The starting design is a 125-residue nanobody set against the CARD domain of a putative inhibitor of apoptosis from pig (Sus scrofa). All structures and binding effects described here are computed, and none has been measured.

Target: EPPNDLSLIRKNRMALFQHLTCVLPILDSLLIARVISEQEHDVIKQKTQTSLQARELIDIILVKGNYAATIFKNSLQEIDPMLYKHLFVQQ

Starting nanobody: QVQLVESGGGSVQAGGSLRLSCAASGSNFRVLAMGWFRQAPGKEREGVAALWMRSKEAYYADSVKGRFTVSLDNAKNTVYLQMNSLKPEDTALYYCAALIRFIGGSSRHKIYLYWGQGTQVTVSA

Modelled complex:
Amino acid sequence: EPPNDLSLIRKNRMALFQHLTCVLPILDSLLIARVISEQEHDVIKQKTQTSLQARELIDIILVKGNYAATIFKNSLQEIDPMLYKHLFVQQ
Amino acid sequence: QVQLVESGGGSVQAGGSLRLSCAASGSNFRVLAMGWFRQAPGKEREGVAALWMRSKEAYYADSVKGRFTVSLDNAKNTVYLQMNSLKPEDTALYYCAALIRFIGGSSRHKIYLYWGQGTQVTVSA
Repeated sequence: EPPNDLSLIRKNRMALFQHLTCVLPILDSLLIARVISEQEHDVIKQKTQTSLQARELIDIILVKGNYAATIFKNSLQEIDPMLYKHLFVQQ
Repeated sequence: QVQLVESGGGSVQAGGSLRLSCAASGSNFRVLAMGWFRQAPGKEREGVAALWMRSKEAYYADSVKGRFTVSLDNAKNTVYLQMNSLKPEDTALYYCAALIRFIGGSSRHKIYLYWGQGTQVTVSA
């Protein structure tokens, strides 16, 4: 059975911390797609470093489960297609 | 600069229909996603429906699924929210939001979230 999107995000957690730079646009996309609340969006946006924003974002996705992981993966494909390809296509 | 303009709000009796529209205007941008949010008095703003422009994937809140439909007119950079079988609990200020990527100008490649001013929907019993 193919791995689900949650397991793919978990497998790539450290790589995402290191390479995810378009955090704010992804947060905005997750807000639009109703994955995160405005409160969650604001808490992450207020962090001063992109690496801290990425860590909190990814950890929220992992807590919210597979539907959130799927939407995150689709958002990454649209917003940072090179990273998406590296992490999720070339594995 | 990008401006979002909503229209189509108004008053209707329960069971009726309304069609909201949100048009994005400006130059040198591409819309990545558009969505609708609503805020009733005393409540937090909630997402209602959203649409990704490239994939055409749509998402809906459970409370509106089957009654509301989001659709797109790419030529006009306009998204629509068809609201059928309206209930008094649908009464709220409805906002559109758009995720915009600039393809020119000083903001080239930047991505920002824009909000409309809101349009009121009132559903009477």

Residues are numbered sequentially along each chain, not by an antibody scheme. The target's I32 sits among the nanobody's A33, F37, A50 and L113. CDR2 lies against the target helix bearing N74, S75 and E78, while CDR3 covers the target's P25, D28, S29 and I79. The framework contributes too, with a salt bridge from R45 to the target's E38 and backbone hydrogen bonds to its R34.

Mutations always refer to the nanobody, and each mutant is built on and compared with the running best.

## Mutant 1: W52S, R54Q, L99M

In CDR2, W52 rests on the target's S29, S75 and E78, and R54 forms a salt bridge with E78. In CDR3, L99 meets the target's D28 and S29. The mutant ranks far lower and yields no reliable binding pose. Losing the large ring at 52 may matter, but the mutations cannot be separated.

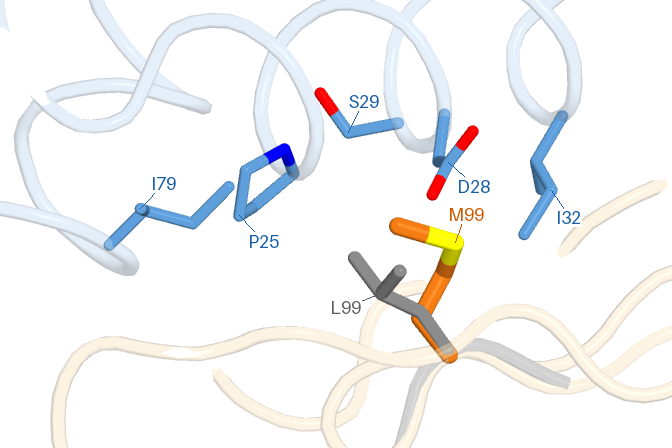
L99M with the mutant laid onto the earlier pose, showing the old side chain in gray, the new one in orange and the target's P25, D28, S29, I32 and I79 in blue. Dashes in these pictures mark polar contacts in a single prediction; a bond that most other predictions lack is treated as absent in the text.

## Mutant 2: A33V

The nanobody's A33, in CDR1, touches the target's I32. The predicted effect is positive, and V33 joins the running best. Valine keeps that contact and also reaches the target's S29, although Y59 loses touch with the target's A33. A slightly larger nonpolar side chain probably fills the space beside I32 better.

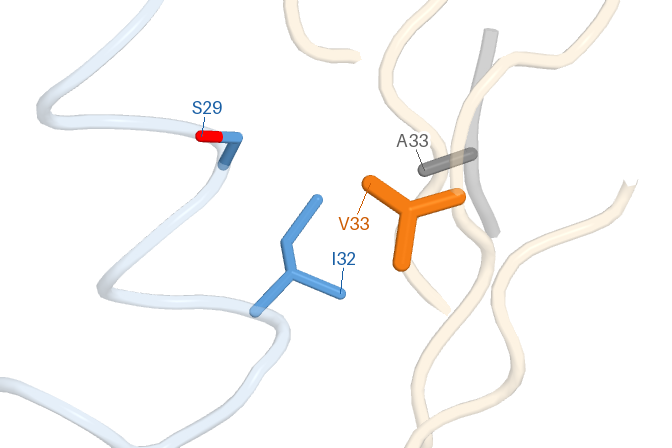
A33V beside the target's S29 and I32.

## Mutant 3: L32M, R54Y, A97L, L113F

The nanobody's L32 grazes the target's E78 and I79, and R54 pairs with E78. A97 brushes the target's I32, while L113 lies against its D28 and I32. This combination underperforms badly in silico. All four new side chains touch the target, with Y54 against Q77 and E78, but V33 loses the target's S29 and L99 loses its D28. Added bulk may disturb the fit around I32.

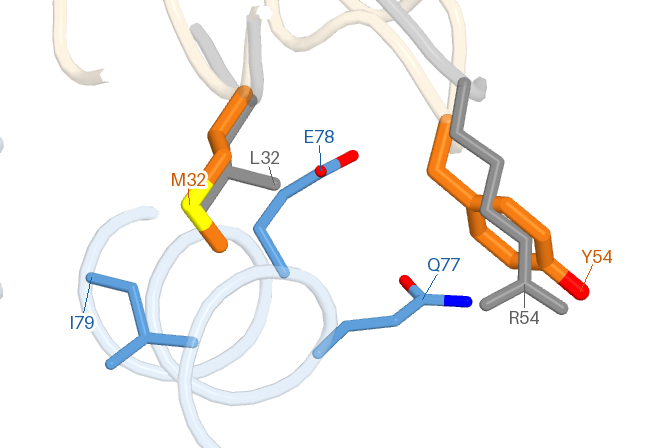
R54Y and L32M near the target's Q77, E78 and I79, with the old binder laid onto the new pose.

## Mutant 4: L32K, I111V, L113W

Here the nanobody's L32, at the edge of the target's E78, changes along with two CDR3 residues: I111, on the target's P25 and I79, and L113, on its D28 and I32. The mutant ranks lower. K32 gains a salt bridge to E78 and W113 a hydrogen bond to the P25 backbone, but the pose shifts. Positions 33 and 113 both leave the target's I32, and V111 misses I79, so the polar gains may not repay the lost nonpolar contact.

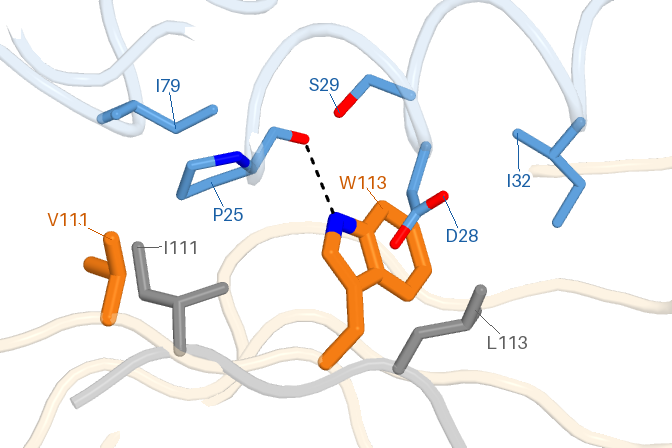
L113W and I111V with the target's P25, D28, S29, I32 and I79.

## Mutant 5: L32Y, M34W, L99I

In CDR1, L32 skims the target's E78 and I79, and M34 skims its I32. L99 sits on the target's D28 and S29. The predicted effect is strongly negative. Y32 settles against E78 and I79 and I99 adds the target's I32, while W34 stays marginal and R54's salt bridge disappears. These contacts do not clearly explain so large a drop.

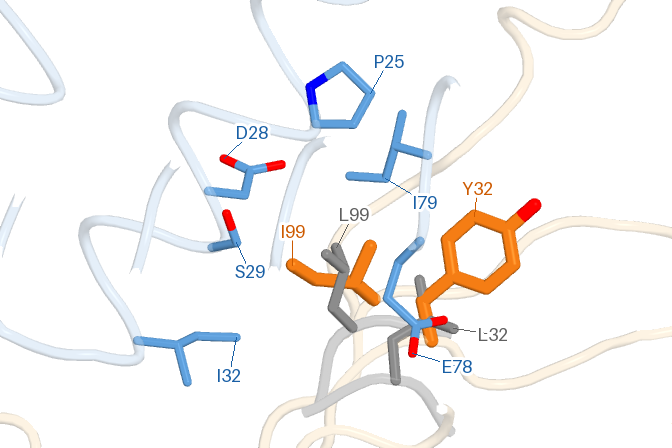
L99I and L32Y with the target's P25, D28, S29, I32, E78 and I79.

## Mutant 6: R54F, L99K, L113R

R54 gives up its pairing with the target's E78, and the two leucines over the target's D28, S29 and I32 become positively charged. The result ranks far lower, with no dependable pose. Although D28 is acidic, partly burying two charges next to I32 is probably costly.

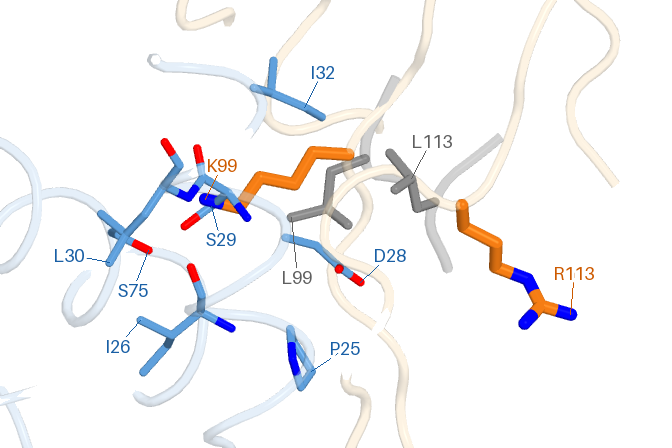
L99K and L113R near the target's P25, D28, S29 and I32, with the mutant laid onto the earlier pose.

## Mutant 7: L32R, A97S, L99F, L113I

The nanobody's L32 and A97 make only glancing contact, whereas L99 and L113 cover the target's D28, S29 and I32. In silico, the mutant underperforms by a wide margin. R32 pairs with the target's E78, and F99 spreads from its P25 to its I79. However, the pose moves, and positions 33, 97 and 113 all lose the target's I32. The phenylalanine may be displacing its neighbors.

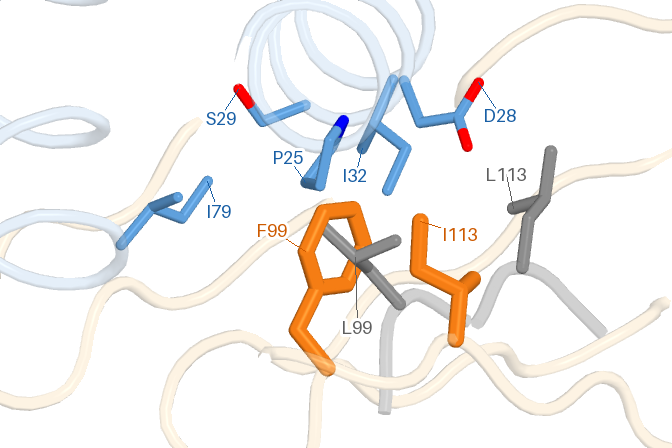
L99F and L113I with the target's P25, D28, S29, I32 and I79.

## Mutant 8: R54I, E57D, K110S

R54 bridges to the target's E78, E57 hydrogen-bonds to its N74, and K110 has no lasting contact. The predicted effect is negative. D57 keeps the bond to N74, and I54 trades the salt bridge for a backbone hydrogen bond to E78. The interface changes little, and the cause is unclear.

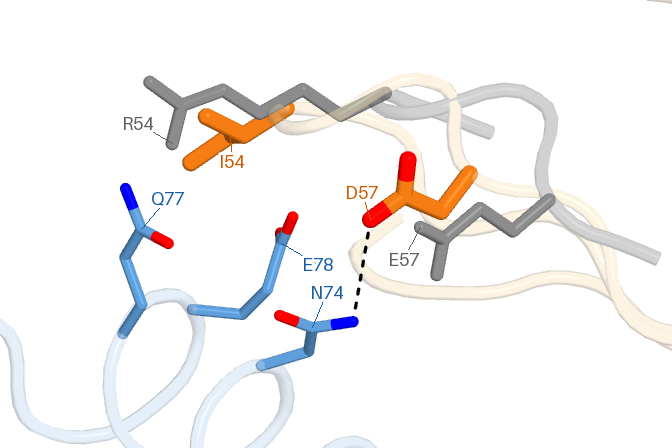
R54I and E57D beside the target's N74, Q77 and E78.

## Mutant 9: M34I, R54H, A97L, L99H

M34 and A97 lie at the fringe of the target's I32, R54 pairs with its E78, and L99 covers its D28 and S29. This set ranks far lower and cannot be placed with confidence. A larger residue at 97 beside a polar ring at 99 may fit poorly.

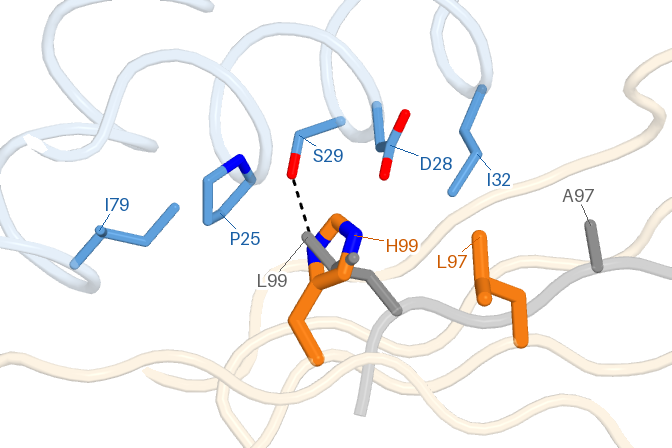
L99H and A97L with the target's P25, D28, S29, I32 and I79.

## Mutant 10: G35K, R101F, I111L, L113F

G35 only just reaches the target's I32, and R101 hydrogen-bonds to the backbone of its E78 and I79. I111 and L113 rest on the target's P25, D28, I32 and I79. The predicted effect is sharply negative, and the pose is unresolved. Phenylalanine cannot supply arginine's hydrogen bonds, and lysine may be too large for the glycine's place.

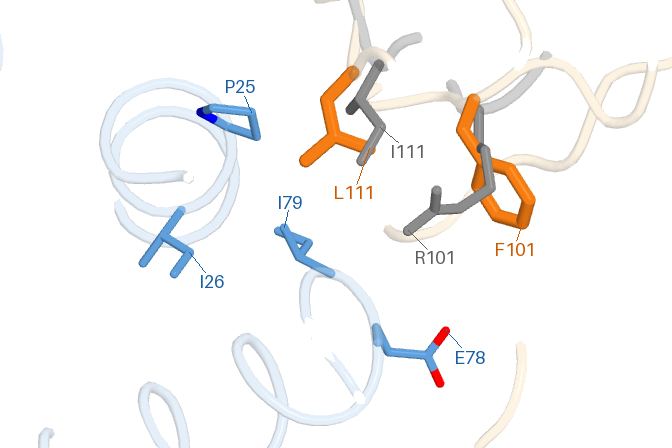
I111L and R101F near the target's P25, I26, E78 and I79, with the mutant laid onto the earlier pose.

## Mutant 11: A50K, W52F, A98M, L113R

A50 and L113 flank the target's I32, A98 grazes it, and W52 meets the target's S29 and S75. The mutant falls far down the ranking, without a trustworthy pose. Two charged side chains aimed at an isoleucine are a plausible cause, which leaves W52F hard to judge.

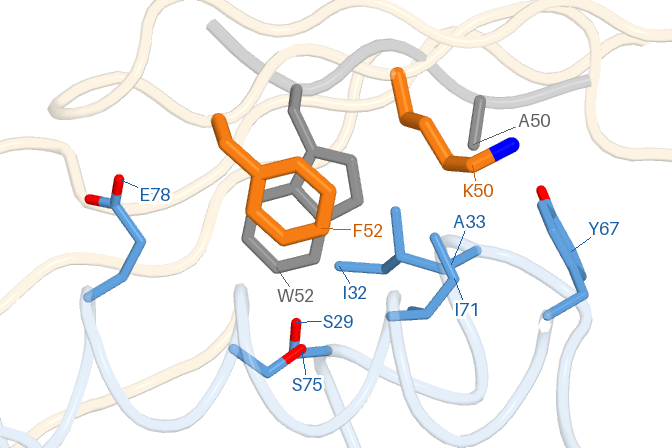
W52F and A50K with the target's S29, I32, A33, I71, S75 and E78.

## Mutant 12: L32I, A50G, Y59P, L99Q

The nanobody's L32 brushes the target's E78 and I79. A50 touches the target's I32, Y59 its I71, and L99 its D28 and S29. Together the mutations underperform in silico. Q99 hydrogen-bonds to S29 and the P25 backbone, but G50 loses its contact and P59 meets the target's A33 instead of I71. Again, new polar bonds may not offset lost nonpolar packing.

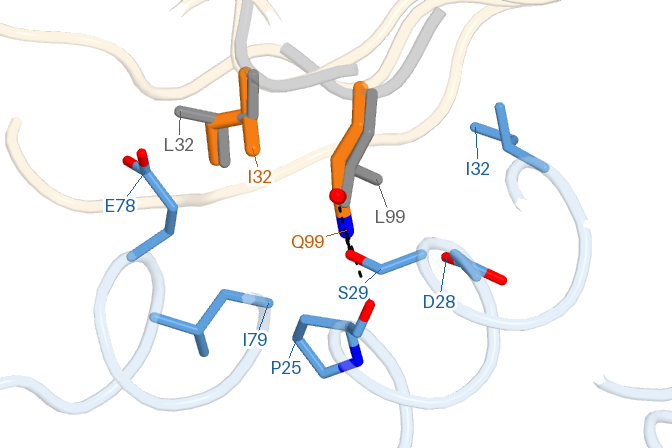
L99Q and L32I with the target's P25, D28, S29, I32, E78 and I79.

## Mutant 13: R54S, Y59F, A97N, L99N

R54 and Y59 engage the target's E78 and I71, while A97 borders its I32 and L99 lies on its D28 and S29. The mutant ranks much lower, and no convincing pose emerges. Two asparagines probably make this part of CDR3 too polar.

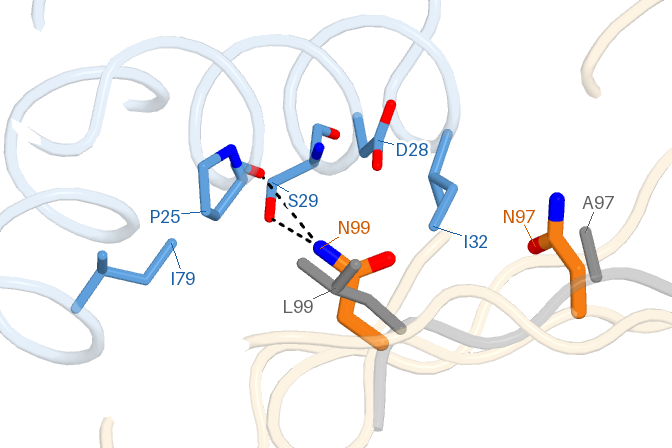
L99N and A97N with the target's P25, D28, S29, I32 and I79.

## Mutant 14: N28D, W52F, R54G

The nanobody's N28 has no stable contact, W52 lies on the target's S29 and S75, and R54 holds the salt bridge to its E78. The mutant outperforms the running best in silico, and all three mutations carry forward.

F52 nestles among the target's A33, I71, N74 and S75, while G54 and S55 make backbone hydrogen bonds to E78. A50 gains the target's A33 and L99 its I79, though V33 loses S29. A smaller ring and a flexible glycine may let CDR2 sit closer. No mutation can be credited alone, but the salt bridge is evidently dispensable here.

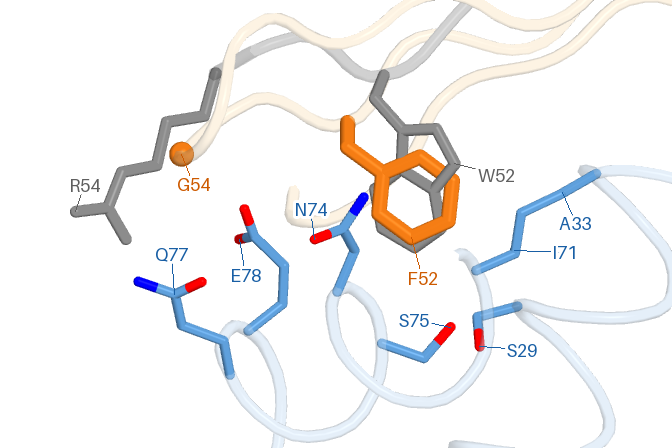
W52F and R54G with the target's S29, A33, I71, N74, S75, Q77 and E78.

## Mutant 15: R108G

R108, in CDR3, makes no persistent contact with the target. The ranking is essentially unchanged, so the running best keeps arginine. G108 has no contact either, which fits a neutral result, though F52 now also touches the target's E78.

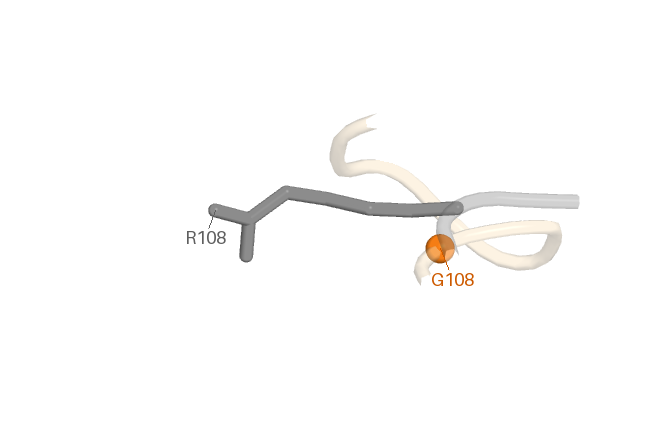
R108G, with no target residue close enough to draw.

## Mutant 16: L99P

L99 now spans the target's D28, S29 and I79. On its own, this mutation has a strongly negative predicted effect. P99 retains only S29, and S55 loses its hydrogen bond to the target's E78. Proline is too short to cover the same surface and may also distort CDR3.

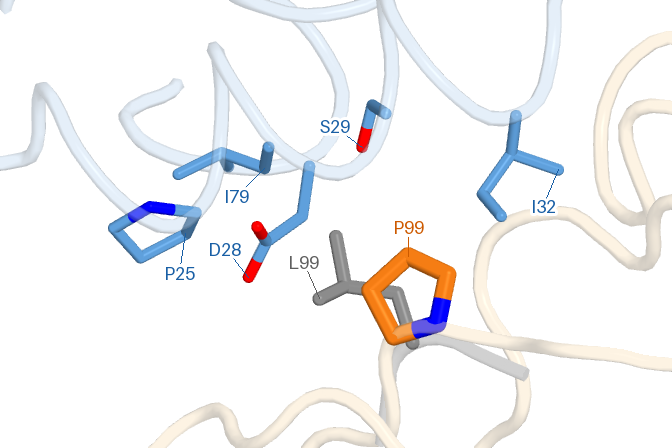
L99P with the target's P25, D28, S29, I32 and I79.

## Mutant 17: V31I, M34A, M53A, K110S

The nanobody's V31 and K110 have no regular contacts, while M34 and M53 just skim the target's I32 and E78, respectively. The mutant ranks higher, and all four mutations enter the running best. None makes a new contact itself, but L99 reaches the target's P25 and R108 its C22. The benefit may be indirect, through the way the loops settle.

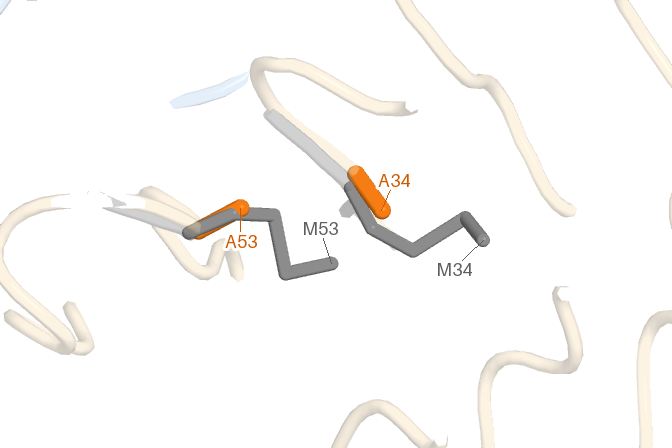
M34A and M53A, with no target residue close enough to draw.

## Mutant 18: F52Y, G54Y, S55F, R108K

F52 sits among the target's A33, I71, N74 and S75, and G54 and S55 make backbone hydrogen bonds to its E78. R108 now touches the target's C22 and forms a salt bridge with its D80. The predicted effect is negative. Y52 adds hydrogen bonds to the target's S75 and S29 backbone, and Y54 keeps its bond to E78. But F55 loses its own, and K108 lets go of the target, losses that may outweigh the gains.

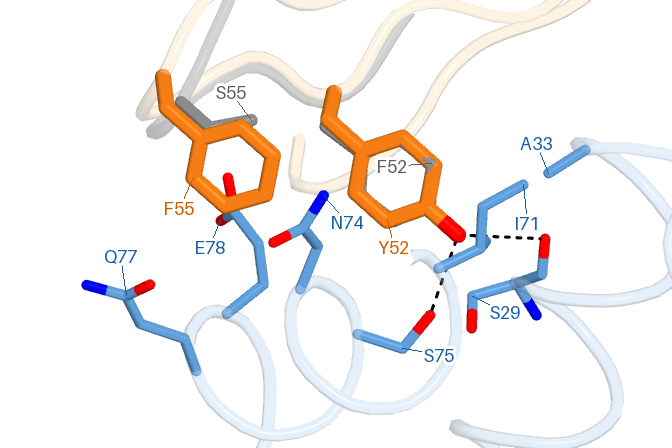
F52Y and S55F with the target's S29, A33, I71, N74, S75, Q77 and E78.

## The overall best

Mutant 17 is the best design, ranking far above the start with a confidently predicted interface. It carries N28D, V31I, A33V, M34A, W52F, M53A, R54G and K110S.

Final nanobody: QVQLVESGGGSVQAGGSLRLSCAASGSDFRILVAGWFRQAPGKEREGVAALFAGSKEAYYADSVKGRFTVSLDNAKNTVYLQMNSLKPEDTALYYCAALIRFIGGSSRHSIYLYWGQGTQVTVSA

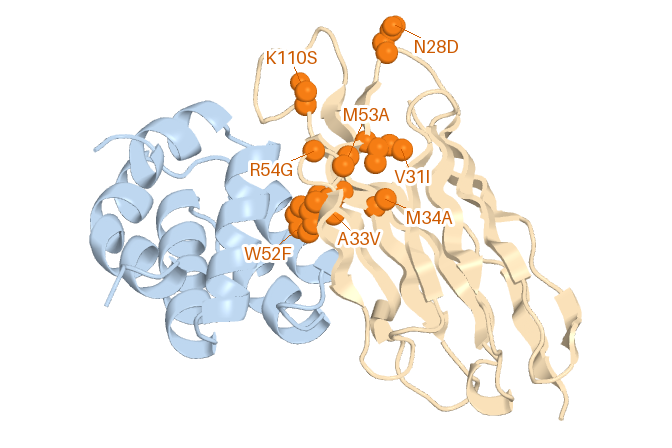
The final complex, with the target in pale blue, the nanobody in pale orange and the side chains that differ from the start as orange spheres.

## What this target wants

The predictions favor a close nonpolar fit around the target's I32, supplied by the nanobody's V33, F37, A50, A97 and L113. Valine at 33 is the one improvement traced to a single mutation. Leucine is favored at 99, across the target's P25, D28, S29 and I79. Every mutant replacing it ranks lower, although only proline is tested alone.

In CDR2, the favored arrangement puts phenylalanine at 52 against the target's A33, I71, N74 and S75, with Y59 on I71 and small residues at 54 and 55 making backbone hydrogen bonds to E78. Around the rim, the nanobody's R45 pairs with the target's E38, R108 pairs with D80, R101 bonds to the I79 backbone, and the G47 backbone bonds to R34.

The predictions disfavor proline at 99 and, on the weaker evidence of combined mutations, charged or bulky side chains crowding the target's I32. Extra salt bridges and hydrogen bonds do not rescue the mutants that give up contact with that isoleucine.